Minibinder design against shikimate kinase from a Flavobacteriales bacterium

Target sequence: MIYLIGYMGSGKTTIAAGLSNMLKLPYVDTDEEIQKKTNFTINEIFKKFDEIYFRKIEKEIFTNIKGNKIVSTGGGLPIYSDNMKYIKRNGISIYLKTPIQILHNRLKKSSDNRPLIQKVKKPDLKKFIKKQIKEREYFYKQASFILETKDLSKEEILRKIHSFICSR

Starting binder: SKEEIIKILIEVAKENNGLDPKELKKKFRRLLKENGLDVDDDEVFSLVGIVFFMKLYYDPDAPDYEEKVREQYEEFMEELEKKKRRRQ

Computed backbone of the complex, before any changes:
Amino acid sequence: MIYLIGYMGSGKTTIAAGLSNMLKLPYVDTDEEIQKKTNFTINEIFKKFDEIYFRKIEKEIFTNIKGNKIVSTGGGLPIYSDNMKYIKRNGISIYLKTPIQILHNRLKKSSDNRPLIQKVKKPDLKKFIKKQIKEREYFYKQASFILETKDLSKEEILRKIHSFICSR
Amino acid sequence: SKEEIIKILIEVAKENNGLDPKELKKKFRRLLKENGLDVDDDEVFSLVGIVFFMKLYYDPDAPDYEEKVREQYEEFMEELEKKKRRRQ
């Protein structure tokens, strides 16, 4: 199993799709699977339920993915429960470490569709992202490969990940 | 008491009704009030979550259904307690 981890807006699903083509393995997006299972969007789940409901379903779906696949994980998945330990036991993980300024730029354009940040006022968003990444990075840095994406194209990111996977 | 809340939760989860989350929140608020139970809004949200989680993963006719409801209540309340401590 190959896991992509990192903060929301880091490009995990885009890179998962690219790796799928390169490695000829299927990819799964855990947020898409949650929406299929529940028949709610991620935004609806956070509005109608609580984060605990979301995280429990996320874990159930995540731990029941079968076969050798590329998994694009939600940004909070590695922090919840023992999920990072599960990742380390069950495959290779890649942390897409994207600079905070790039994350801020991406997320301020789409914050209304992202329930964990949609209520954060725009002047406070960068500080909020920085604080969350600081809290989460203990888990992200446990990845098999930490890839700093600054100044890298999609193709360069894919080549570096592919090179890491093939060198094992 | 915790046991009274769990009894209400089991009853509602077994009803297999078609209530959406908003309607189910209203039902829990009414039932809890009728039984003299003072439960905060975060806990009511968790009770709704438990009902929907049980619907996704468990058969209400299974002999261990009530045990599973109790397990989910304990897990959701444990996570809710952790979440409240992190906000402090």

All structures and binding effects described here are computed predictions, not laboratory measurements.

Round 1. K22D changes a lysine in binder helix 2 that has no lasting contact with the target. The edit is predicted to make the binder more potent. D22 forms a salt bridge with target K48, and binder F45 comes to rest on target F49, while binder L56 loses target I57. The charge reversal probably helps by turning repulsion from K48 into attraction. This becomes the working design.

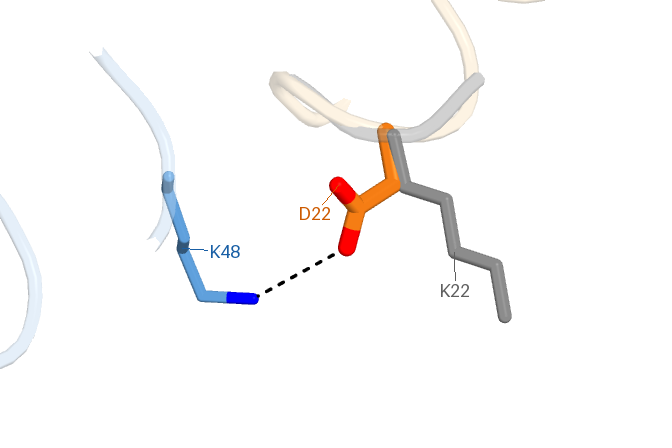
K22D beside target K48, with the old side chain in gray, the new one in orange and the target in blue. Only one of the repeated predictions is pictured each time, with dashes for its possible hydrogen bonds; the discussion ignores those that don't recur across predictions.

Round 2. F52M, E75V and F76Y are made together. In helix 3, binder F52 lies against target F40, F49 and Y53. In helix 4, binder E75 forms a salt bridge with target K56, and binder F76 touches target I52, Y53 and K56. Following these edits, the modelled complex is far less stable. M52 loses F40, and V75 cannot form the salt bridge. Y76 adds hydrogen bonds to target D50 and the Y53 backbone, but binder S46 loses its bond to D50. The losses may outweigh the new bonds, though no edit can be blamed individually. None is kept.

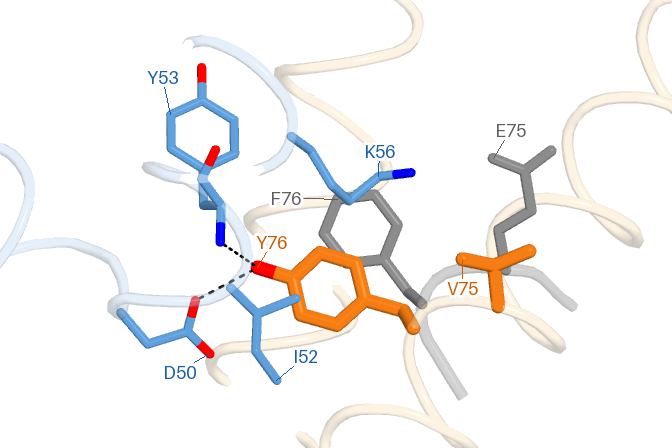
F76Y and E75V with target D50, I52, Y53 and K56.

Round 3. E11D shortens a side chain in binder helix 1 that lies off the interface. Its predicted effect is to leave binding about as it is. D11 keeps the charge and also makes no lasting contact. The working design stays the same.

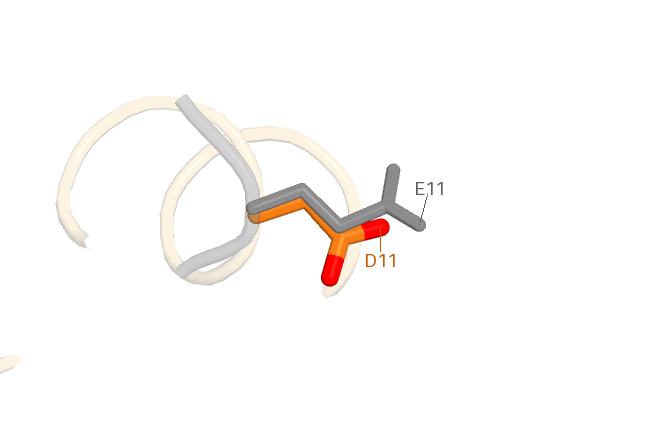
E11D, with no target residue near enough to draw.

Round 4. E11D is combined with K25R and Y57F. Binder E11 is off the interface, K25 in helix 2 hydrogen-bonds to the backbone of target K48, and Y57 in helix 3 touches target K37 and E60. This binder should bind more avidly than the working design. R25 keeps the backbone bond, and F57 extends its contacts to target I57 and I61. Binder L56 gains a backbone hydrogen bond to target K37, while binder S46 loses target D50. Dropping the hydroxyl plausibly suits the ring to the nonpolar isoleucines, but K25R may also contribute. All three edits enter the working design.

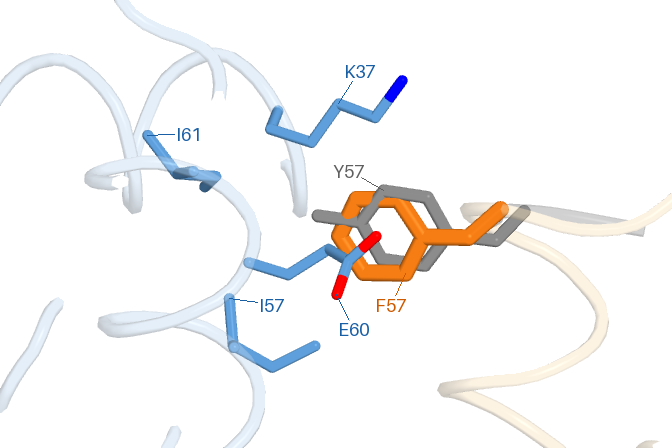
Y57F with target K37, I57, E60 and I61.

Round 5. The edits are F52Y, F76Y and E79G. Binder F52 touches target F49 and Y53, binder F76 touches target I52, Y53 and K56, and binder E79 in helix 4 rests against target I52 and Y80. The binder's predicted grip is loosened. Y52 reaches target F40 and Y76 again bonds to target D50 and the Y53 backbone, but G79 loses Y80 and only grazes I52. Glycine removes packing and tends to destabilize helices, which may explain the decline, although either tyrosine could share the blame. The edits are dropped.

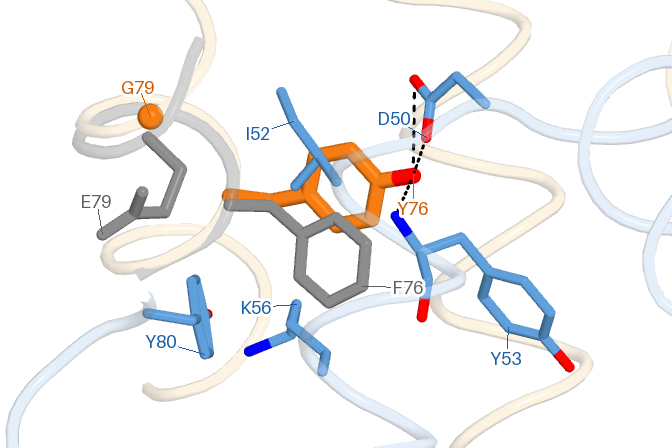
F76Y and E79G with target D50, I52, Y53, K56 and Y80.

Round 6. K7R in binder helix 1 accompanies N17Q and L19T in the following loop. None of the old residues consistently touches the target. The edits are predicted to leave the binder about as potent as before. Only T19 reaches the target, brushing F40, apparently too lightly to matter. They are not adopted.

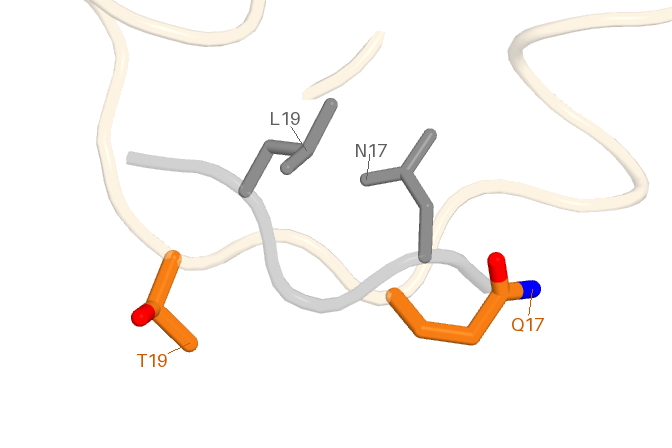
L19T and N17Q, with the old binder overlaid on the new pose and no target residue near enough to draw.

Round 7. F53H and L56F in helix 3 are combined with F76A. Binder F53 touches target K56, I57 and E60. Binder L56 touches target K37 and T38, with its backbone bond to K37, and binder F76 covers target I52, Y53 and K56. Following these edits, the complex is predicted to be much less stable. The binder cannot be placed reliably, so its new contacts are unknown. Changing the size or polarity of three hydrophobic interface residues at once probably spoils the fit. The working design is retained.

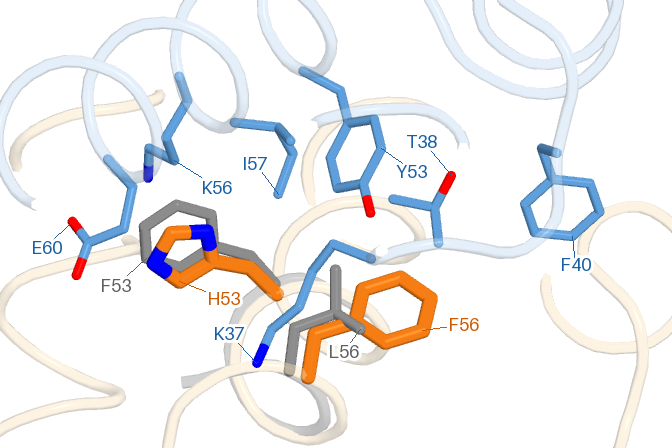
L56F and F53H with target K37, T38, F40, Y53, K56, I57 and E60.

Round 8. L19T is tried alone, replacing a binder loop leucine with no regular target contact. The computed effect on binding is negligible. T19 again just skims target F40, suggesting a peripheral position. The edit is not kept.

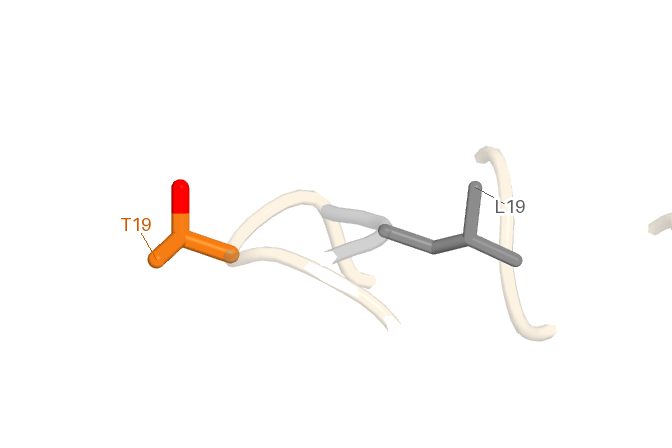
L19T, with the old binder overlaid on the new pose and no target residue near enough to draw.

Round 9. The edits are D22N, F52L and E79Q. Binder D22 by now only brushes target K48, binder F52 lies against target F49 and Y53, and binder E79 touches target I52 and Y80. This binder should bind far less avidly than the working design. No trustworthy pose emerges. Losing an aromatic ring and two negative charges could each matter, but their effects cannot be separated. All are discarded.

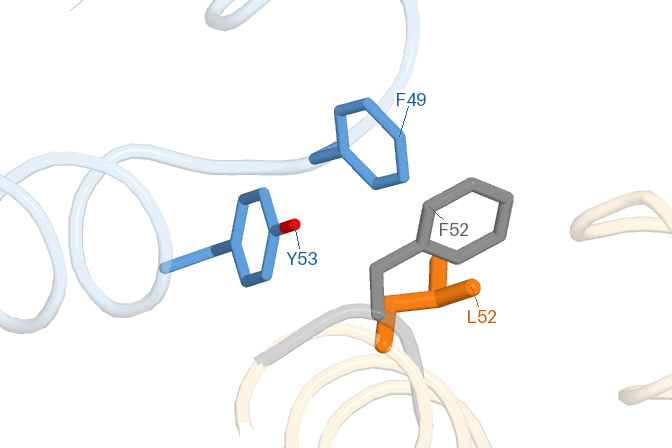
F52L with target F49 and Y53.

Round 10. The binder is altered by F45S, in helix 3, where the ring rests on target F49. Its modelled grip stays about as it was. S45 gives up F49 and only grazes target D50, so the ring's contact seems dispensable. The working design keeps F45.

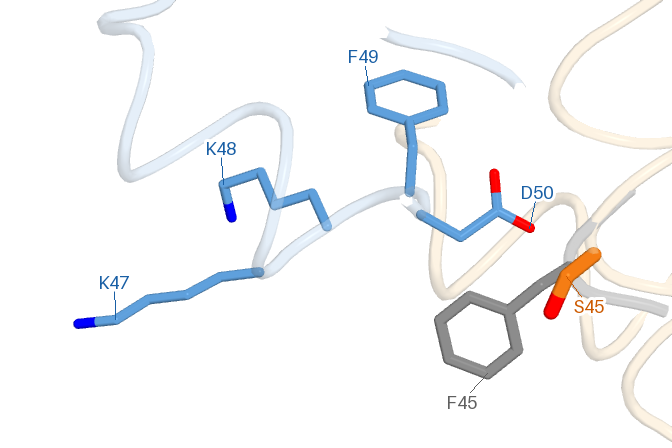
F45S with target K47, K48, F49 and D50.

Round 11. R25K, F52H and F53A are made together. Binder R25 bonds to the target K48 backbone, binder F52 touches target F49 and Y53, and binder F53 touches target K56, I57 and E60. The edits render the binder less potent in the prediction. K25 keeps the backbone bond, and H52 keeps its neighbours and adds a hydrogen bond to Y53, but A53 hardly reaches the target. Binder Q72 loses its hydrogen bond to target K56, and binder E79 loses target Y80. The gap left by alanine is a likely cause, though it is not tested alone. None is carried forward.

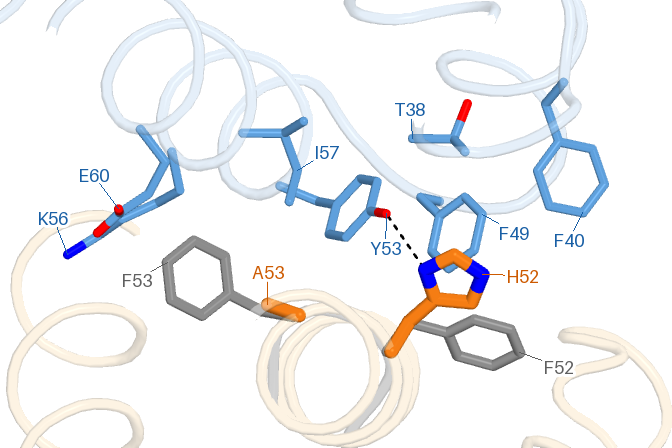
F52H and F53A with target T38, F40, F49, Y53, K56, I57 and E60.

Round 12. The edits are F45A, F52Y and F53K. Binder F45 touches target F49, binder F52 touches target F49 and Y53, and binder F53 spans target K56, I57 and E60. The modelled complex is about equally stable. A45 loses F49, and Y52 adds target F40. K53 keeps the old ring's neighbours and forms a salt bridge with E60, so a long chain can apparently stand in for the ring. Binder E79 gains a hydrogen bond to target Y80, but binder Q72 and E75 lose their bonds to target K56, perhaps cancelling the gains. The working design is unchanged.

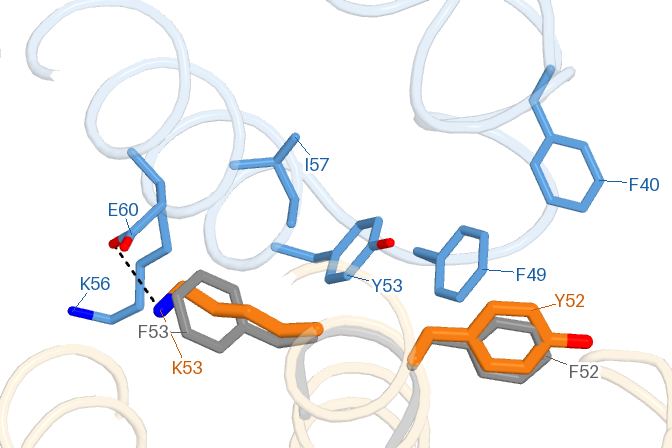
F53K and F52Y with target F40, F49, Y53, K56, I57 and E60.

Round 13. K7R is tried alone, at a binder helix 1 position off the interface. It is predicted to leave binding essentially as it is. R7 keeps the charge and stays clear of the target. Binder E79 loses its contact with target Y80 at no evident cost. The edit is not adopted.

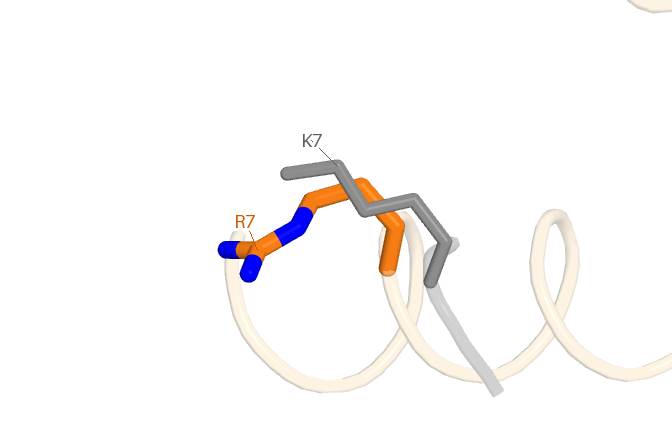
K7R, with no target residue near enough to draw.

Round 14. K84R changes a lysine in binder helix 4 with no lasting target contact. This binder should bind about as avidly as the working design. R84 makes no such contact either, which probably explains the result. K84 stays.

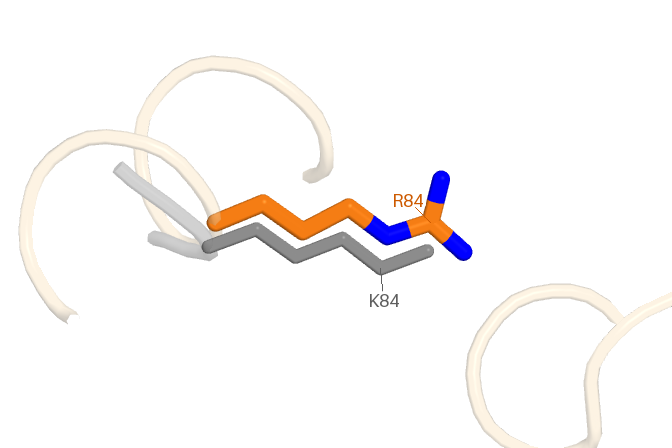
K84R, with no target residue near enough to draw.

Round 15. The binder is altered by G49A, in helix 3, where the glycine lightly touches target F49 and Y53. Its predicted grip is loosened. A49 presses against Y53, binder F45 gains target D50, and binder L56 gains target I57. However, binder P21 and R25 lose target K48, and binder V48 loses target F49. The added methyl probably crowds a close approach and shifts the binder. The edit is dropped.

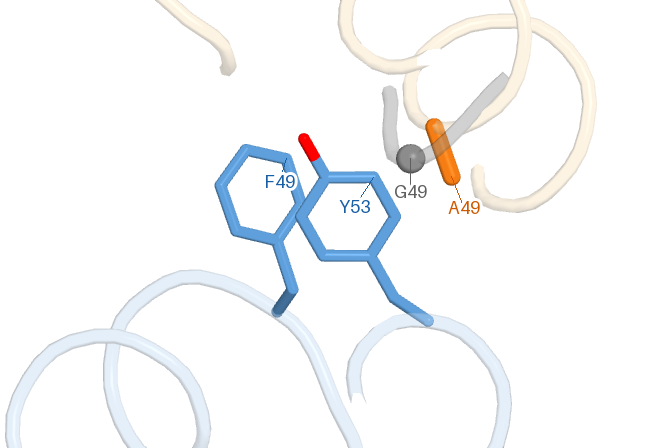
G49A with target F49 and Y53.

The best design is that of round 4, carrying E11D, K22D, K25R and Y57F. It is predicted to bind far better than the starting binder, with a confidently modelled interface.

Final binder: SKEEIIKILIDVAKENNGLDPDELRKKFRRLLKENGLDVDDDEVFSLVGIVFFMKLFYDPDAPDYEEKVREQYEEFMEELEKKKRRRQ

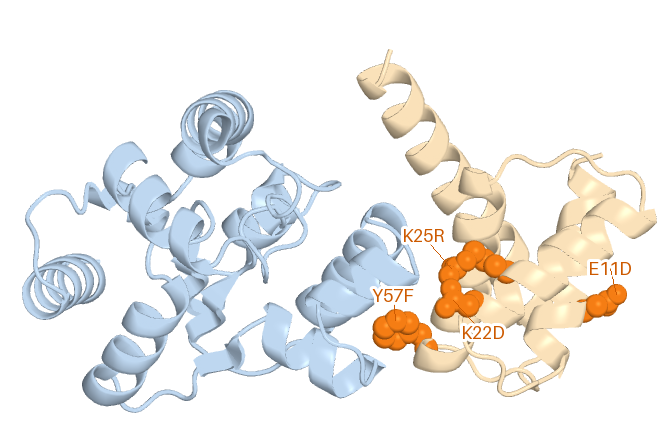
The whole final complex, with the target in pale blue, the binder in pale orange and the side chains that differ from the start as orange spheres.

The predictions favor a largely hydrophobic face on binder helices 3 and 4. Binder V48 and F52 meet target F49, while binder F52 and F76 meet target Y53, and binder F76, E79 and L80 cover target I52. Binder L56 and F57 lie against target K37, with the phenylalanine also reaching target I57 and I61. Binder position 53 appears to need enough length to span target K56, I57 and E60, as phenylalanine or lysine does. Position 52 tolerates tyrosine in at least one combination, and position 49 is best left as glycine.

Around this face, the predictions favor aspartate over lysine at binder position 22, although its salt bridge does not persist in the final model. Binder P21 rests on target F40, K48 and F49, binder R25 bonds to the K48 backbone, and binder Q72 and E75 give target K56 polar partners. The tested edits at binder positions 7, 11, 17, 19, 45 and 84 make little predicted difference. The changes to avoid are added bulk at 49 and, on the evidence of combined edits only, shrinking 52, 53, 76 or 79, removing the acid at 75, or placing tyrosine at 76.